# Minibinder replacements against a YlxR family protein

The target was a YlxR family protein from Bacillota.

Target sequence: MRPKHVPVRTCIGCQMRRPKREMIRIVRTPKGEVMVDPTGKRSGRGTYICPVLECLETAFKKNRLGGALDCSIGEEDMKRLRTELEERIHELTIKGPTGGRG

Starting binder: SSEPKREFEDLKREVDNLTKNGIDSFHRRMERLQPLLEAGYPDLMDEFDDLYEEFDEKAERLLQ

Here is the predicted structure of the unmutated complex.
């Protein structure tokens, strides 16, 4: 039996390929708005980062988000996106395998 | 260049006539294509995932 392929994408932080469902999607909508896409269903050009702070920091330090979304991103939007992504990563880290402490 | 998009369209047509002897070649073409589509045609990646699923299903049946 052949292993089934799962959808993978490349993280713009670490450049590793990982299952799409394990990553955070950031999208540029048709109206030009850049936002975190929690469901992965929002229309527009998307890019992905691993849910770890190191990948977030690398993507932002190297200004990779604008290139990946084919747009210029203003300082206010970058600040908002960083905050949203930090909160999302924190949420995923707190949940862990058990979702809490016994 | 539209070469990755053209290759993707070719693979979509060819999967319908996949044979046992063509499985490895088809697989290598998809693997080569994937990063090129992701870099140049990211909007096609959901369709590429669908093609890959169809290939997996057909390849599994051919190898039984």
């Amino acid at each position: 039996m052949r292993p089934k392929h799962v959808p993978v994408r490349t993280c713009i932080g670490c450049q590793m390929r990982r299952p799409k469902r394990e990553m955070i999607r950031i999208v540029r909508t048709p109206k030009g708005e850049v936002m975190v896409d929690p469901t992965g269903k929002r229309s527009g050009r998307g890019t992905y980062i691993c849910p770890v702070l190191e990948c977030l920091e690398t993507a932002f330090k190297k200004n990779r988000l604008g290139g990946a979304l084919d747009c210029s991103i203003g300082e206010e939007d970058m600040k908002r996106l960083r905050t949203e992504l930090e909160e999302r990563i924190h949420e995923l880290t707190i949940k862990g395998p058990t979702g809490g402490r016994g | 260049s539209s070469e990755p998009k053209r290759e993707f369209e070719d693979l979509k047509r060819e999967v319908d006539n996949l044979t046992k002897n063509g499985i490895d070649s088809f697989h290598r073409r998809m693997e080569r294509l994937q990063p090129l589509l992701e870099a140049g045609y990211p909007d096609l990646m959901d369709e590429f995932d669908d093609l890959y699923e169809e290939f997996d299903e057909k390849a599994e049946r051919l190898l039984q």

All structures and outcomes here were computed, and none was confirmed by experiment.

## Binder helices 2 and 3

Round 1 applied E38L/Y52L. In binder helix 2, E38 had packed against target R9 and T10 and hydrogen-bonded to T10, including its backbone; Y52, in helix 3, had rested on target H5. Predicted contact with the target weakened sharply, and no reliable pose emerged. Leucine cannot make the side-chain hydrogen bonds of glutamate, but either replacement could have been responsible.

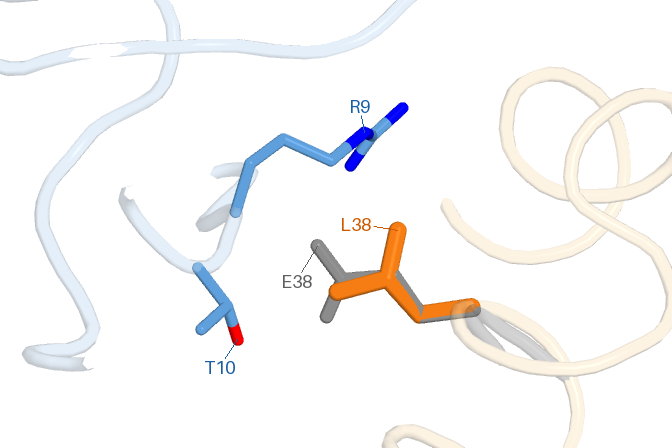
E38L near target R9 and T10, laid onto the earlier pose, with the old side chain gray, the new one orange and target residues blue. The close-ups each come from a single predicted structure, whose polar contacts are dashed; the text goes by what most predictions agree on, which may be fewer bonds.

Round 2 made H27D in helix 2, where the histidine had only grazed target R2. The binder was expected to bind more tightly, and this became the best design so far. D27 formed a salt bridge with R2, so the gain probably came from placing a negative charge beside the arginine.

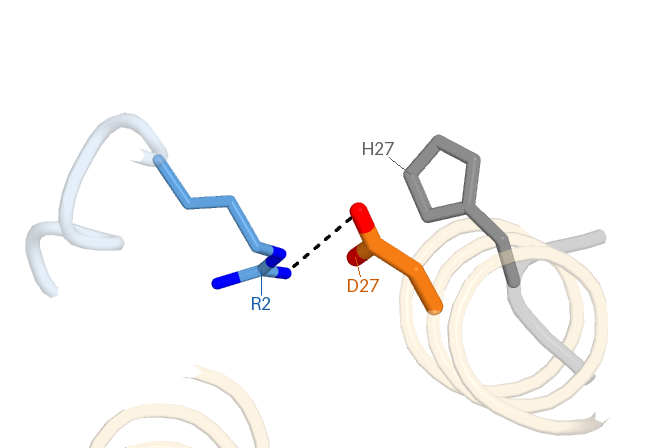
H27D beside target R2.

Round 3 introduced P35K in helix 2, at a proline in faint contact with target R17. Predicted binding weakened, and the replacement was dropped. K35 found no lasting partner. Binder D46 gained bonds to target R25 and Y48, and binder D49 packed on target K20, but binder E38 and Q34 lost their hold on target V8, R9 and T10 in part. A lysine may have been unwelcome near so many arginines, or the proline may have shaped the helix usefully.

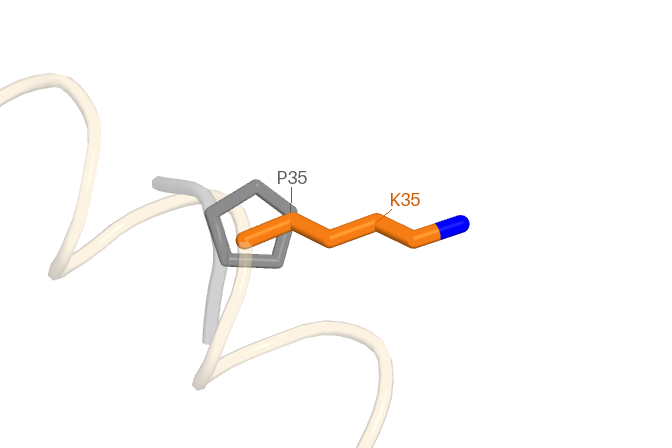
P35K, with the old binder laid onto the new pose and no target residue close enough to draw.

Round 4 combined E38R/Y52F, replacing the glutamate that held target R9 and T10 and the tyrosine on target H5. The predicted outcome, relative to the best design so far, was a large loss. The complex could not be placed with confidence. Reversing the charge next to R9 was a plausible cause, although this round could not separate the replacements.

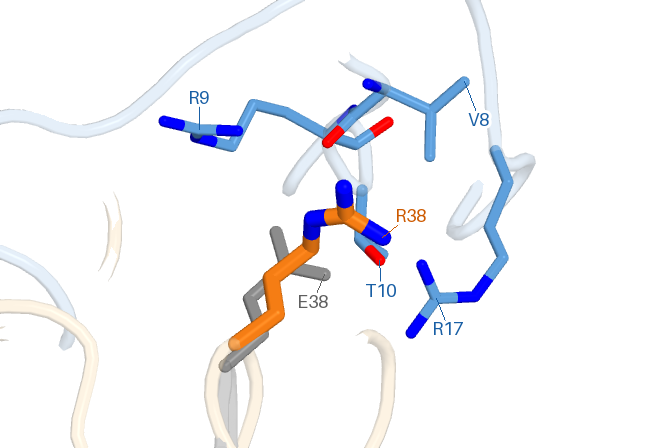
E38R laid onto the earlier pose, with target V8, R9, T10 and R17.

## Around target H5

Round 5 tried Y52L/D56S in helix 3. Y52 had packed on target H5, while D56 had packed on target K4 and hydrogen-bonded to the H5 backbone. Binding dropped steeply in the model. The pose shifted: L52 lay along target H5, V6 and P7, S56 only brushed target P3, and binder F55 settled on P3. Binder D46 lost its salt bridge to target K20. The new packing apparently did not compensate for the lost polar contacts.

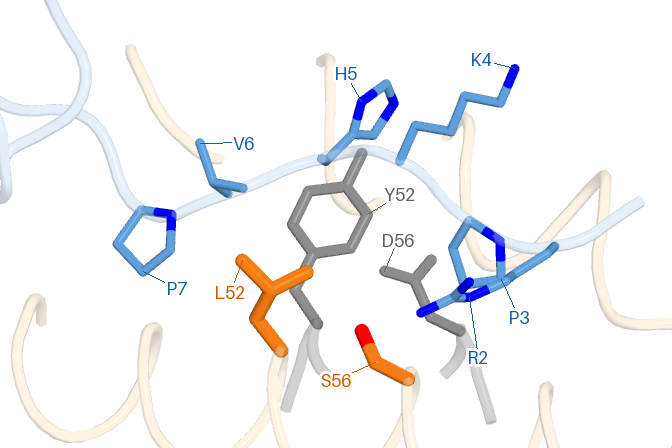
Y52L/D56S with target R2, P3, K4, H5, V6 and P7.

Round 6 applied Y52H alone to the ring resting on target H5. Computed contact with the target weakened greatly. H52 still packed on H5, so the contacts did not explain the loss, though a smaller, more polar ring may have been a poorer partner.

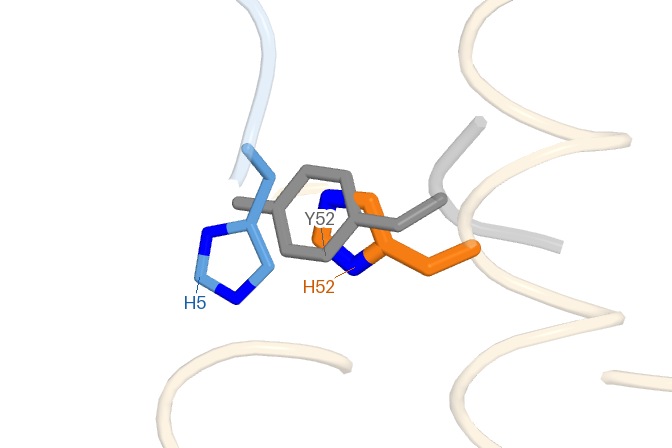
Y52H beside target H5.

Round 7 made Y52F, again at the tyrosine on target H5. The binder was expected to bind more tightly, and F52 joined D27 in the best design so far. F52 kept the packing on H5, and binder Q34 gained a hydrogen bond to target R17. The position seemed to favor a six-membered aromatic ring with no need for the hydroxyl. The result also pointed to E38R as the damaging replacement in round 4.

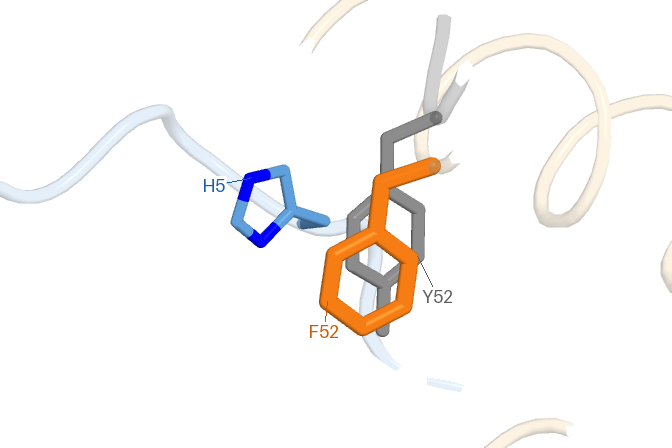
Y52F beside target H5.

Round 8 introduced E31H in helix 2, where the glutamate had made no consistent target contact. Predicted binding weakened. H31 likewise had no regular partner, while binder D49 gained a hydrogen bond to target H5 and lost its salt bridge to target K20. Removing a negative charge near a basic surface may have contributed.

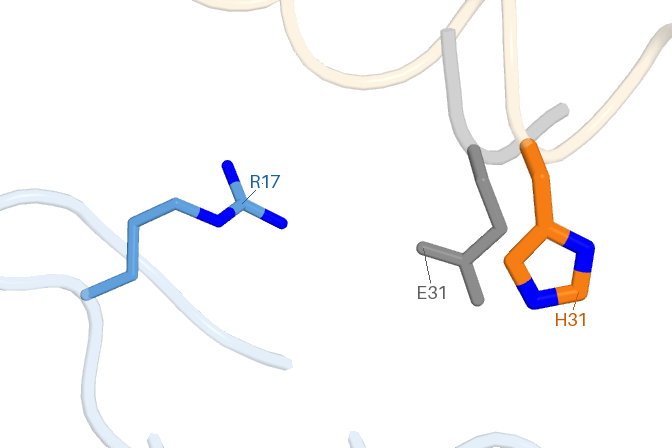
E31H with target R17.

Round 9 tested D56Y, replacing the aspartate that packed on target K4 and H5 and bonded to the H5 backbone. The modelled outcome was a large loss, with no dependable pose. A bulky, uncharged ring probably could not reproduce the close approach of the short carboxylate to the backbone.

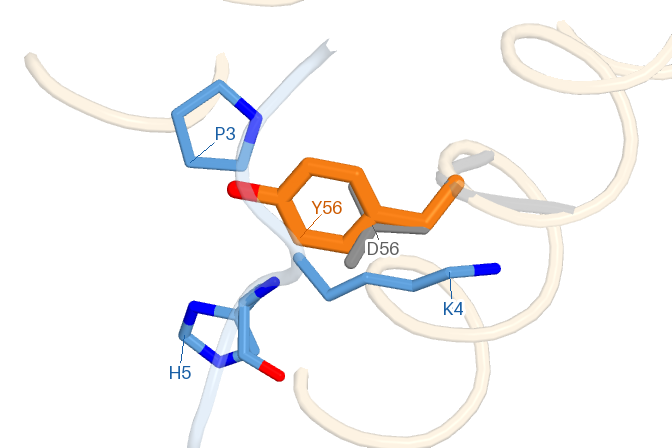
D56Y laid onto the earlier pose, with target P3, K4 and H5.

## The target's N-terminal loop and flanking arginines

Round 10 tried D24Y/Q34W in helix 2. D24 had formed a salt bridge with target R2, and Q34 a hydrogen bond with target R17. Binding fell heavily in the model. Y24 made no persistent contact, and W34 packed on target V8 and bonded to its backbone. Binder I23 lost its packing on R2, which now paired with binder D56. Both original polar contacts were gone, and the loss could not be assigned to either.

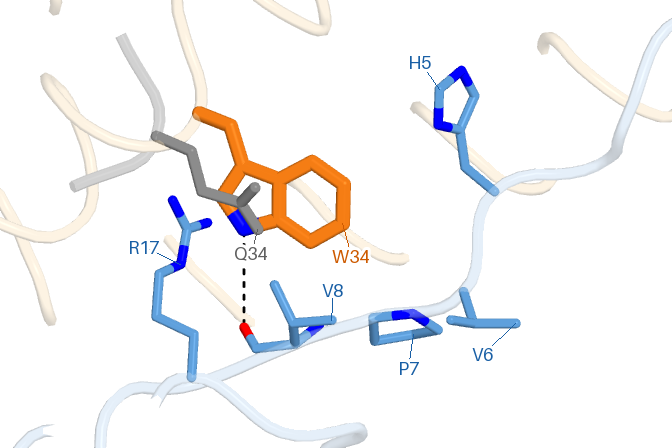
Q34W with target H5, V6, P7, V8 and R17.

Round 11 applied D56A, removing the carboxylate beside target K4 and H5. Predicted contact weakened severely. The binder moved, bringing A56 onto target R2 and binder F55 and A59 onto target P3, while binder D46 paired with target R25. Binder I23, D24 and D27 all lost their contacts with R2. This suggested that D56 helped hold the target's N-terminal loop in register.

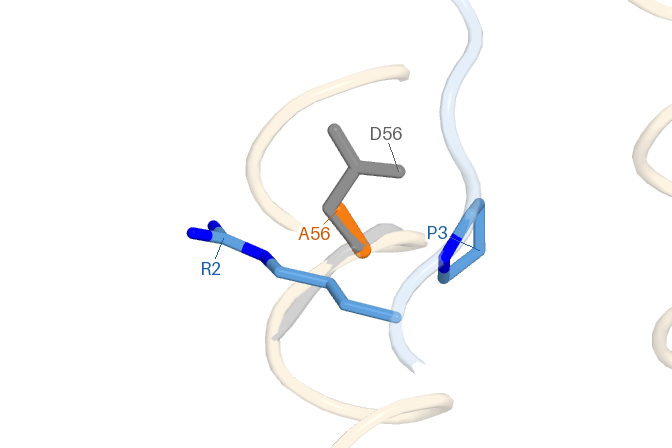
D56A with target R2 and P3, the old binder laid onto the new pose.

Round 12 made D43Q in helix 3, at an aspartate that had formed a salt bridge with target R45. The binder was expected to bind far less tightly. Q43 had no stable target contact, which suggested that R45 needed a charged partner and that a neutral amide would not serve.

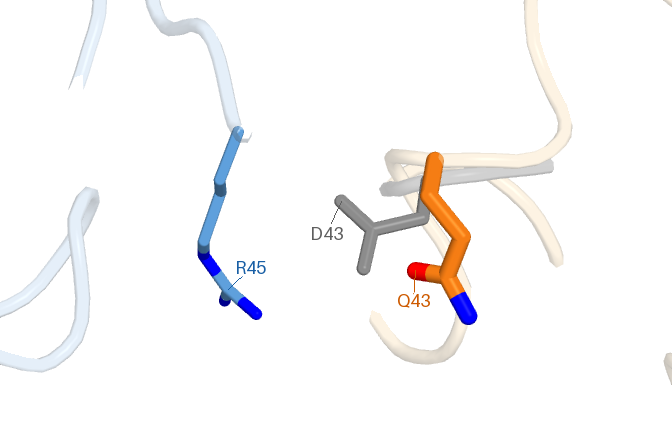
D43Q with target R45.

Round 13 introduced D56T at the aspartate bonded to the backbone of target H5. Predicted binding became much weaker, and the pose was uncertain. Tyrosine, alanine and threonine had now each fared badly here, as had serine in a pair. Since they differed widely in size, the missing carboxylate was the likeliest common cause.

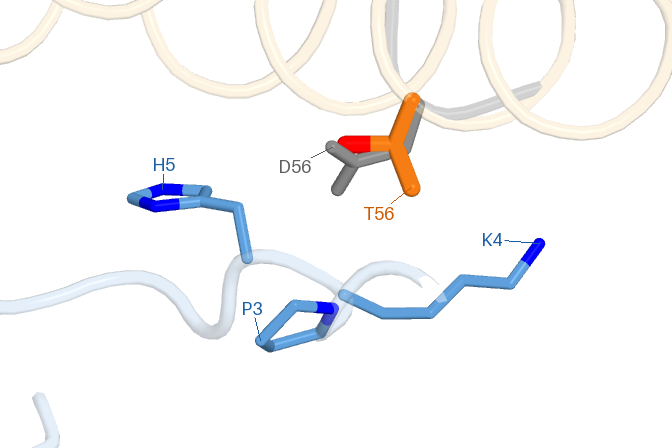
D56T laid onto the earlier pose, with target P3, K4 and H5.

Round 14 tested A59E in helix 3, where the alanine had lightly touched target R2. The computed outcome was a large loss, and no convincing pose was found. An acid near R2 was therefore not always helpful. Glutamate may have crowded the site or repelled nearby binder acids, but there were no contacts to settle this.

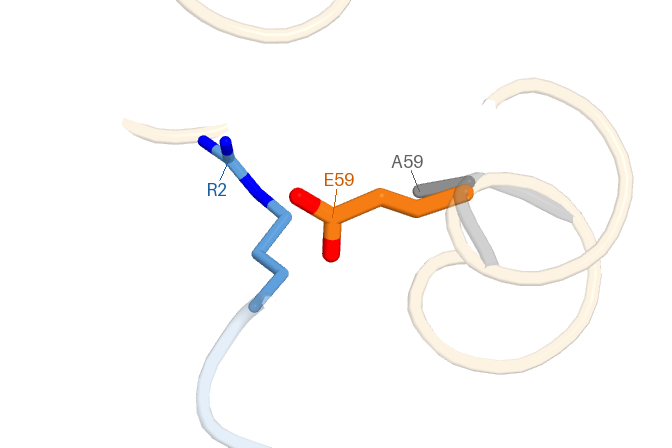
A59E laid onto the earlier pose, with target R2.

## Facing target R9, R17 and K20

Round 15 tried E31I, at the helix 2 glutamate that lacked a regular target partner. Binding dropped in the model. I31 made no sustained contact either, so direct contacts offered no explanation. Both replacements at this position removed a negative charge, consistent with a longer-range attraction to the target.

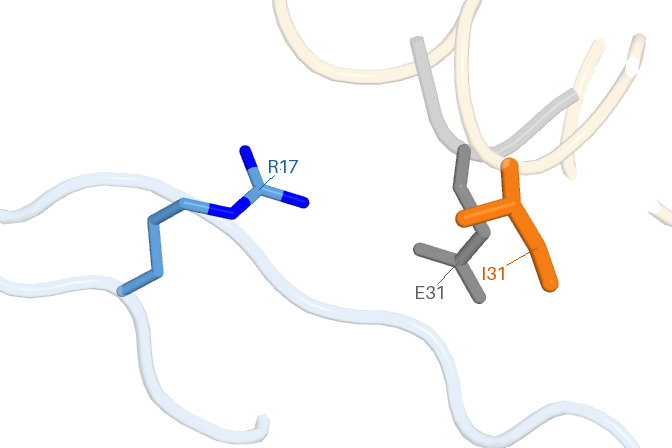
E31I with target R17.

Round 16 applied G22E/Q34S in helix 2. G22 had made no regular target contact, and Q34 had hydrogen-bonded to target R17. Predicted contact strengthened, and both replacements entered the best design so far. S34 kept the bond to R17, binder P35 now packed on that arginine, and E22 found no steady partner. The shorter serine may have let R17 approach, or E22 may have added useful charge or helix stability; neither was tested alone.

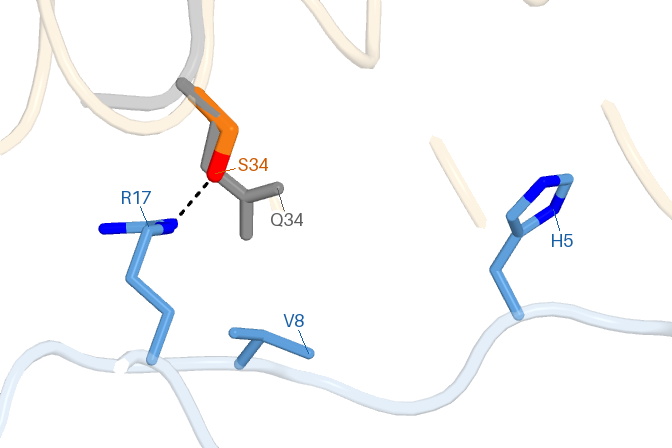
Q34S with target H5, V8 and R17.

Round 17 made D46N/L63K in helix 3. D46 had formed salt bridges with target R9 and K20, and L63 had packed on target R2. The binder was expected to bind much less tightly, and it had no trustworthy pose. Neutralizing D46 and placing a lysine beside R2 could each have harmed the interface, and their effects were not separated.

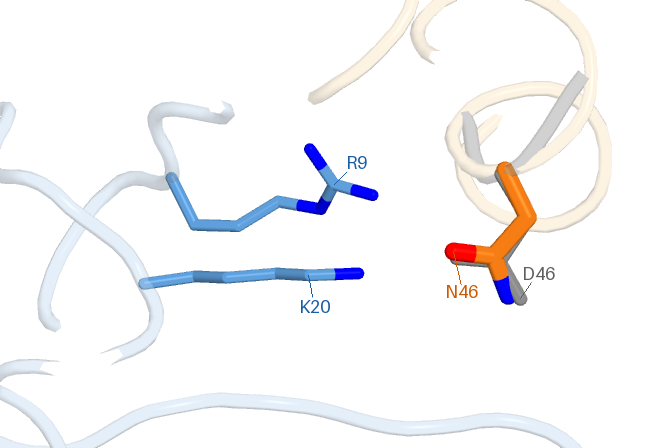
D46N laid onto the earlier pose, with target R9 and K20.

## The resulting interface

The best design overall came from round 16 and carried G22E/H27D/Q34S/Y52F. Its predicted binding was far better than that of the starting binder, and its interface was modelled with confidence.

Final binder: SSEPKREFEDLKREVDNLTKNEIDSFDRRMERLSPLLEAGYPDLMDEFDDLFEEFDEKAERLLQ

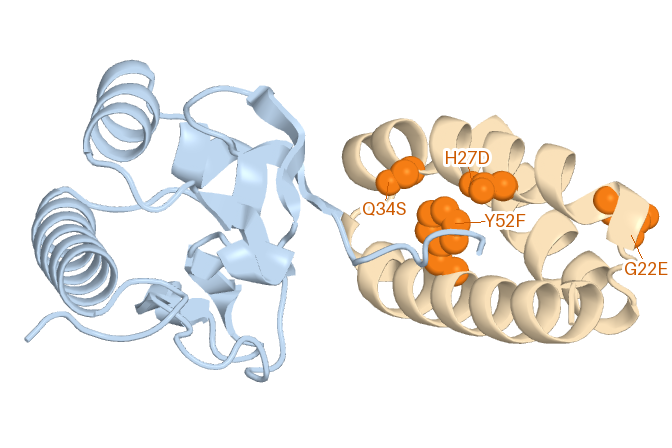
The whole final complex, with the target pale blue, the binder pale orange and the side chains that differ from the start as orange spheres.

The predictions favored an acidic binder face matched to the target's basic residues. Binder D24 and D27 paired with target R2, D43 with R45, D46 and D49 with R9 and K20, and E60 with K4. Binder E38 held target R9, T10 and R17, while binder D56 and E31 hydrogen-bonded to target H5. Single replacements supported acids at binder positions 27, 31, 43 and 56; the case for 24, 38 and 46 rested on paired replacements and contacts.

Among these charges, the predictions favored phenylalanine at binder position 52 against target H5, proline at 35 against target R17, and a small residue at 59. Serine suited position 34, at least alongside E22. Binder I23 and L63 supplied nonpolar packing on target R2, as did P42 on target R45 and M45 on target R9. The changes to avoid were neutralizing or reversing the interface acids, above all D43 and D56, and placing histidine at 52, lysine at 35 or glutamate at 59.